The starting design is a 63-residue minibinder directed at an RCK N-terminal domain-containing protein from Campylobacterales. Every structure and binding effect described here is computed, not measured.

Target sequence: MKIFGHPWIMSEKFYVVMSKEDILQTAPNSMITIGSIHQSSMRELAWYCQENGLRYSLEVKSMYEAIFANLMGCTFAICDSRLAQELMPIAQNYLFDMQVLVYTEEHNDTKMVESLAKIGVDGLIYREAFVVPSNL

Starting binder sequence: MTIEEALKRLLQRLAEAEEEDSEQVVYEAILEMMEEGFPQSDERKVFNAAMSVMREREEASSN

Computed backbone of the complex, before any changes:
């Protein structure tokens, strides 16, 4: 199980983007993080990443967003634990290439980590993993 | 059902649907293909064709 943003574990950063300009400011091979594809602007960013061979993650809030995210070819879907419980049986049964990360705020919740490992999520991601682009 | 039949059925449903229902129409079609055991490469082809149609409709509506 992968862990991103935990203070005891080195992990890559997830760069939150709202525009193509934000993407262009990221270093090569950065993990680009895009919001809900219900918004056409977010879908356009995901397509831009796909067309240019960029790695990207999508925030997903429903089963249909997760299924679409897998078909669009994102690397990680980022969701809450409630959706992950519903999503993981489907992702495992249909052999999704996309990996599922559960967003969590509590670094020391061993019971939650155990329960998520049992349902087979691909990883956990904490708030500290995210980087929001800003003017330097 | 073949991938060509799946695509035709989806595009007909999409043409009849209101723009706000388009995502649900695509979702249901993809679920049907998954349940029938289509490989993900076929699902992706149908999905990409449907998304292209939705993209064109959004452009026409915005003009």
């Amino acid at each position: 199980m992968k862990i991103f943003g935990h203070p005891w574990i080195m992990s890559e950063k997830f760069y939150v983007v709202m525009s193509k300009e934000d993407i262009l400011q990221t270093a090569p091979n950065s993990m680009i993080t895009i919001g809900s594809i219900h918004q056409s602007s977010m879908r356009e960013l995901a397509w831009y990443c796909q067309e240019n061979g960029l790695r990207y993650s999508l925030e997903v809030k429903s089963m249909y967003e997760a299924i679409f995210a897998n078909l669009m070819g994102c690397t990680f879907a980022i969701c809450d634990s409630r959706l992950a419980q519903e999503l993981m049986p489907i992702a495992q049964n249909y052999l999704f290439d996309m990996q599922v990360l559960v967003y969590t705020e509590e670094h020391n919740d061993t019971k939650m980590v155990e329960s998520l490992a049992k349902i087979g999520v691909d990883g956990l991601i904490y708030r500290e993993a995210f980087v929001v682009p800003s003017n330097l | 059902m073949t991938i060509e039949e799946a695509l035709k059925r989806l595009l007909q449903r999409l043409a009849e649907a209101e723009e706000e229902d388009s995502e649900q129409v695509v979702y249901e079609a993809i679920l049907e293909m998954m349940e029938e055991g289509f490989p993900q490469s076929d699902e992706r082809k149908v999905f990409n064709a449907a998304m292209s149609v939705m993209r064109e409709r959004e452009e026409a509506s915005s003009n």

The binder rests its second and third helices on a largely helical surface. Its V26, Y27, I30, M34, F47 and M51 cover a nonpolar patch formed by target W47, Y64, I67, F68, L71, M72, Y94 and F96. At the edges, binder Q40 and R44 make hydrogen bonds, while E23, R55 and E58 form salt bridges. Each variant is compared with the template, the best design up to that point.

## M34F

Swapping M34 for phenylalanine makes a poorer predicted binder. In helix 2, the methionine lies against target I67, Y94 and F96, whereas the variant cannot be placed reliably. A rigid ring may fit less easily here than a flexible chain.

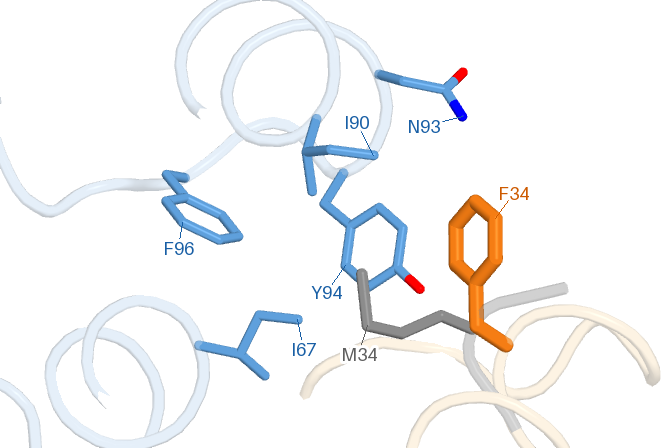
M34F near target I67, Y94 and F96, with the old side chain gray, the new one orange and target residues blue. Throughout, dashed lines are the polar contacts of just the one model drawn; the text follows the consensus of the predictions, so the two can differ.

## R44M/R55F

With R44M/R55F, computed binding goes down sharply. In helix 3, R44 hydrogen-bonds to the backbone of target N70 and L71, and R55 lies on target W47 while pairing with target E44. Neither replacement can supply those polar interactions, and no dependable binding mode emerges.

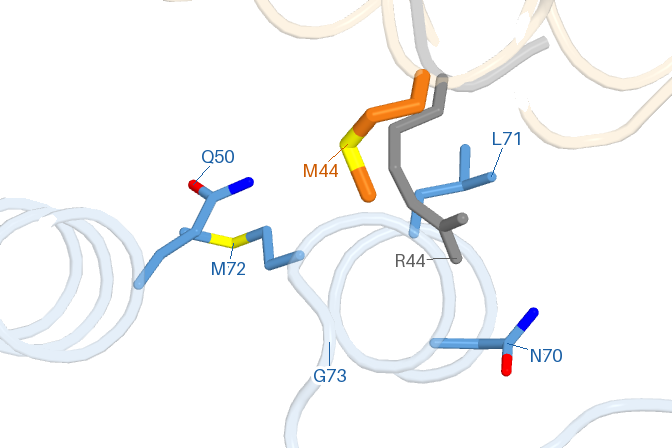
R44M near target N70, L71 and M72.

## Q40W/R44L

Q40W/R44L is predicted to weaken binding greatly. Binder Q40 normally hydrogen-bonds to target N70 and the backbone of Y94 and L95, close to the bonds from binder R44. Two hydrophobic replacements probably leave these polar groups without partners, though the docking is too uncertain to tell.

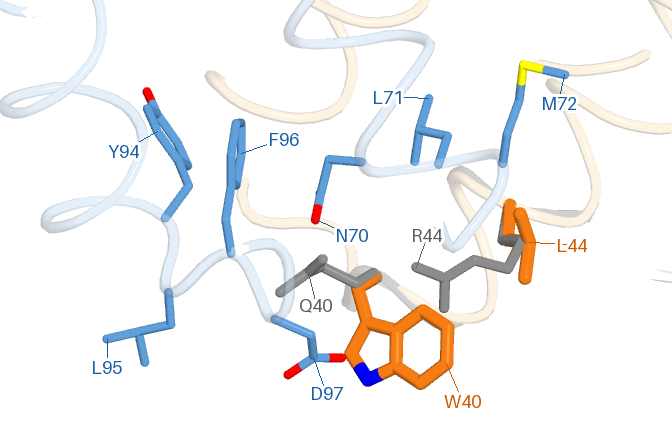
Q40W/R44L laid onto the template's pose, near target N70, L71, Y94 and L95.

## R44M

The modelled interface deteriorates with R44M alone, and the binder's placement becomes uncertain. Methionine keeps much of arginine's length but cannot donate hydrogen bonds to the backbone of target N70 and L71. This suggests that the arginine's polar tip matters.

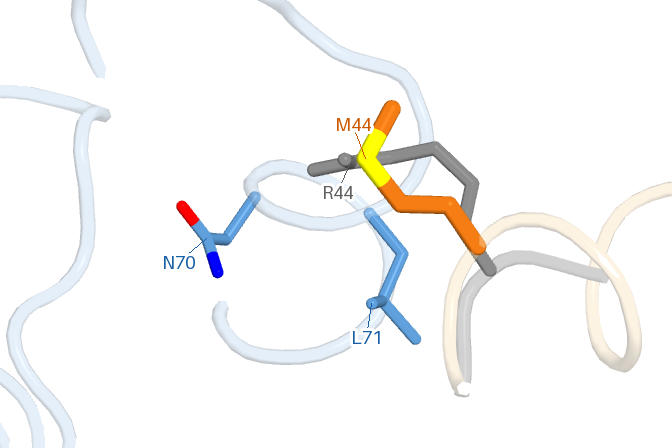
R44M beside target N70 and L71.

## Y27F/M34F

Y27F/M34F gives a much poorer predicted binder. Binder Y27 covers target Y64, I67 and F68, and phenylalanine removes only its hydroxyl, yet no convincing pose results. The drop exceeds that for M34F alone, hinting at an added cost that the tyrosine's contacts do not explain.

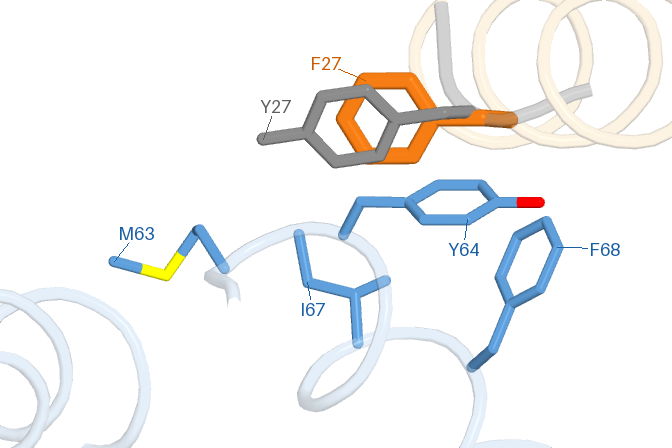
Y27F among target M63, Y64, I67 and F68.

## N48L/M54V

Computed binding goes up with N48L/M54V, which becomes the template. Neither original helix 3 residue holds a steady target contact, nor does the new V54, but L48 settles against target W47. Binder F47 also reaches that tryptophan, and binder E23 and M51 now touch target F68.

In exchange, binder M34 loses target I67, Q40 loses its bond to the target's Y94 backbone, and R55 parts from target E44. Fuller hydrophobic cover of the tryptophan is a plausible source of the gain, although the two swaps are not tested separately.

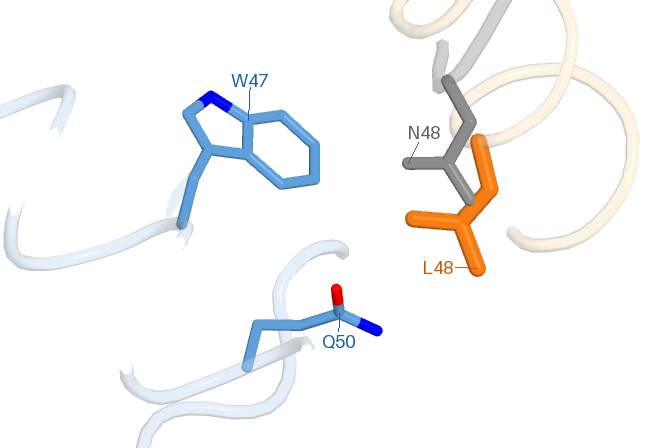
N48L beside target W47 and Q50.

## F47P

F47P causes a steep fall in computed binding. Binder F47 sits centrally, touching target W47, F68, L71 and M72, and without it the complex is poorly defined. Proline removes the aromatic surface and probably distorts helix 3 as well.

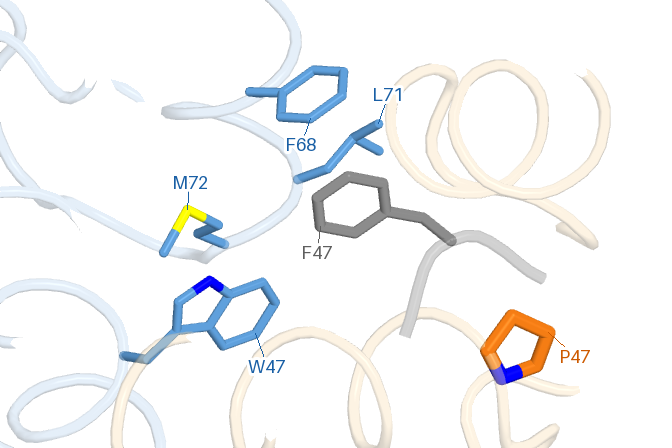
F47P laid onto the template's pose, among target W47, F68, L71 and M72.

## Y27L/E43W

The modelled interface deteriorates markedly with Y27L/E43W. Binder L27 still meets target Y64, I67 and F68, and W43 presses on target L71, which the glutamate only grazed. Binder Q40 also gains contact with target D97. These contacts do not account for the decline; leucine may fill the tyrosine's space poorly, or tryptophan may be too bulky.

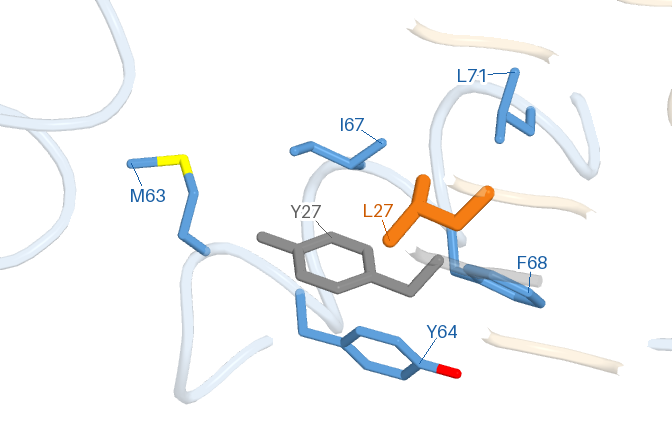
Y27L among target Y64, I67, F68 and L71.

## E23D

E23D is predicted to strengthen binding and joins the template. At this helix 2 position, aspartate keeps the glutamate's salt bridge to target R43, its hydrogen bond to target Y64 and its contact with F68. It now packs against Y64 instead of R43, and binder E58 regains a salt bridge to that arginine. The shorter acid may hold the same partners with less flexibility to lose.

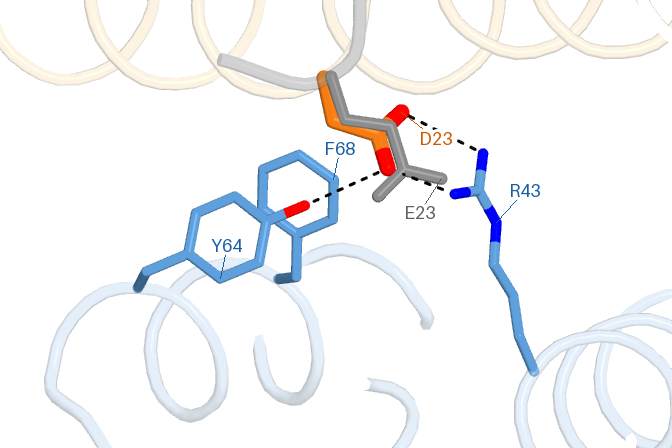
E23D beside target R43, Y64 and F68.

## F47S

Binding is predicted to weaken severely with F47S, and the pose is no longer trustworthy. Small, polar serine cannot fill the space among target W47, F68, L71 and M72. Since it lacks proline's backbone constraint, loss of the ring's packing is the likely shared problem.

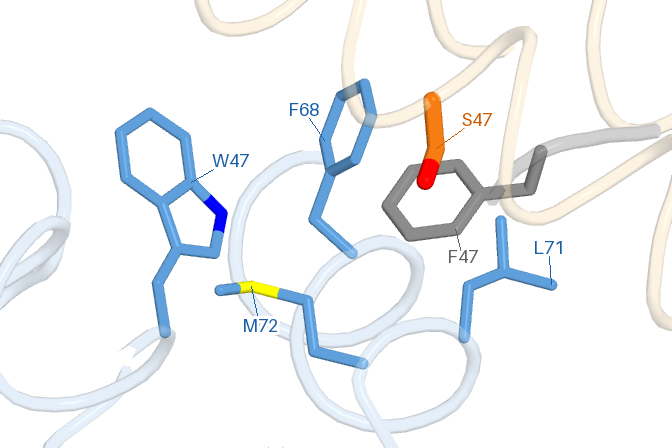
F47S among target W47, F68, L71 and M72.

## R55N

The R55N variant is a far poorer predicted binder. In the template, R55 stretches across target W47 and now pairs with target E51. The short, neutral asparagine merely brushes target R43 and W47, and binder F47 also loses the tryptophan. Both reach and charge appear useful here.

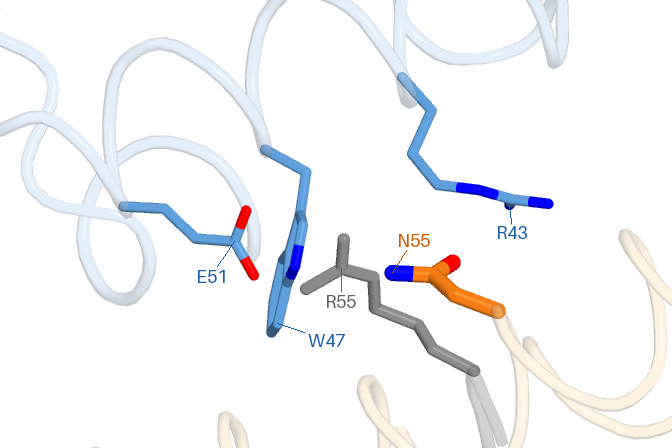
R55N near target R43, W47 and E51.

## M34I/R44L

Computed binding drops heavily with M34I/R44L, leaving no credible docked arrangement. Branched isoleucine replaces the methionine against target Y94 and F96, while leucine cannot make arginine's bonds to the target's N70 and L71 backbone. The result agrees with earlier losses at binder position 44, but the share due to M34I is unknown.

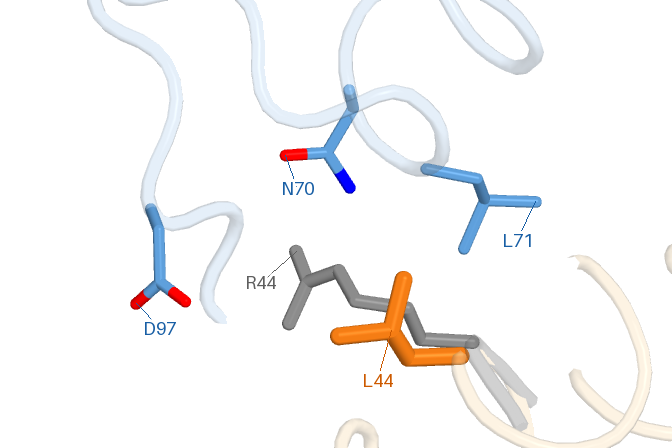
R44L laid onto the template's pose, near target N70, L71 and D97.

## L31R/E35D

L31R/E35D lowers computed binding. In helix 2, R31 leans on target I67, which leucine scarcely reached, and D35 remains as marginal to target Y94 as the glutamate was. Binder M34 recovers target I67, but D23 loses target F68, and binder E58 approaches the like-charged target E44. That repulsion, or a new charge beside a nonpolar surface, may outweigh the added packing.

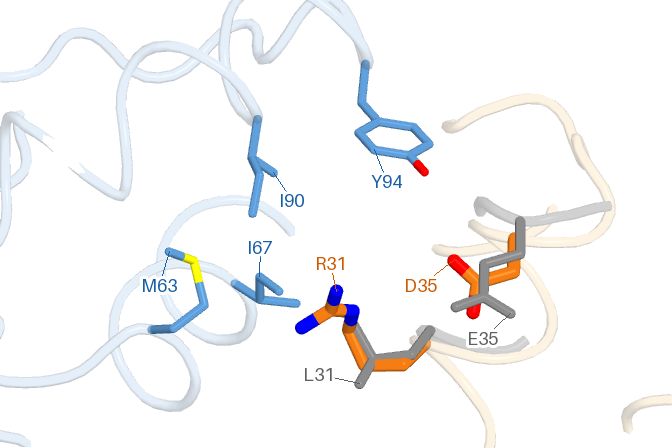
L31R/E35D near target M63, I67, I90 and Y94.

## Q40N/F47L

With Q40N/F47L, the modelled interface deteriorates badly and has no well-supported geometry. Both swaps keep the residue's character but reduce its size. Asparagine may fall short of target N70, D97 and the L95 backbone, all bonded by the glutamine, and leucine may underfill the phenylalanine's site. Either could be responsible.

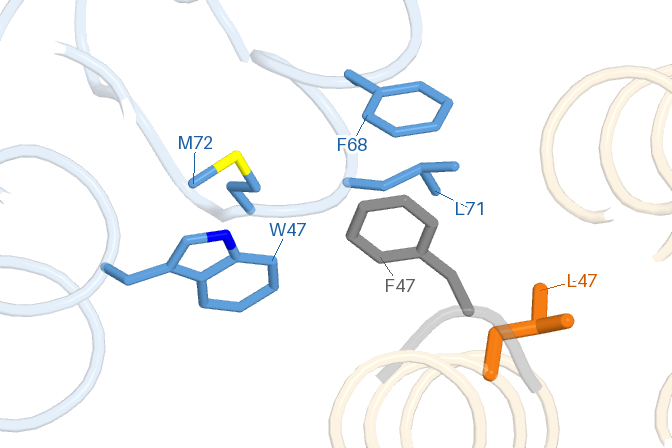
F47L laid onto the template's pose, among target W47, F68, L71 and M72.

## R44Q/R55K

R44Q/R55K yields a much weaker predicted binder, whose position is unresolved. Glutamine can donate hydrogen bonds but may not reach the target's N70 and L71 backbone. Lysine retains a charge for target E51 but lacks arginine's flat end to lay on target W47. Polarity and charge alone seem insufficient for this pair.

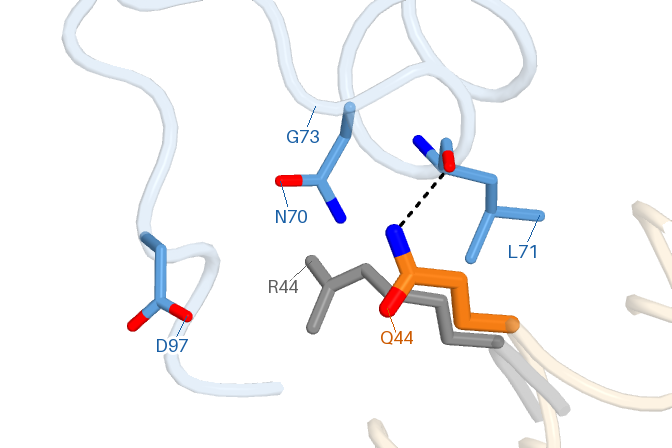
R44Q near target N70, L71, G73 and D97.

## E5Q/E43I

The modelled interface improves with E5Q/E43I, and both swaps are kept. Binder position 5, in helix 1, has no lasting target contact before or after. In helix 3, I43 packs against target L71, which glutamate hardly touched, while binder Q40 trades its bond to the target's L95 backbone for contact with F96. A compact hydrophobic neighbour plausibly suits L71, though a contribution from E5Q cannot be excluded.

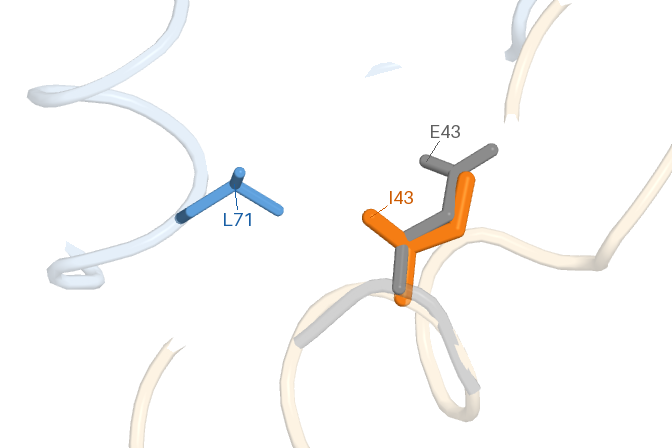
E43I beside target L71.

## The resulting design and the target's preferences

The best design overall carries E5Q/E23D/E43I/N48L/M54V. It is a far better predicted binder than the start, with a confidently modelled interface.

Final binder sequence: MTIEQALKRLLQRLAEAEEEDSDQVVYEAILEMMEEGFPQSDIRKVFLAAMSVVREREEASSN

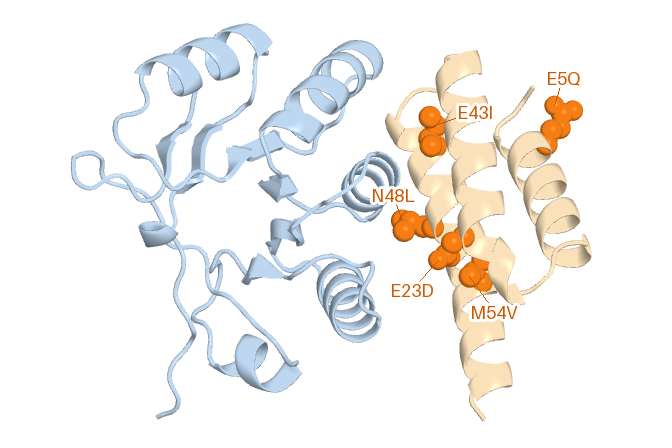
The final complex, with the target pale blue, the binder pale orange and side chains that differ from the start as orange spheres.

The predictions favor a hydrophobic centre built around binder F47, whose ring meets target W47, F68, L71 and M72. Binder V26, Y27, I30 and flexible M34 extend this cover toward target Y64, I67, Y94 and F96. Medium-sized aliphatic residues at binder positions 43 and 48 appear to suit target L71 and W47, with binder M51 spanning W47 and F68.

Around this centre, the models prefer polar side chains of the appropriate length. Binder Q40 bonds to target N70, R44 reaches the target's N70 and L71 backbone and D97, and R55 covers target W47 while pairing with E51. Binder D23 and E58 offer negative charge to target R43.

The predictions argue against proline or serine at binder position 47, phenylalanine at 34, and removing either interface arginine. Replacing Y27 or Q40 also looks risky, although that evidence comes only from paired swaps.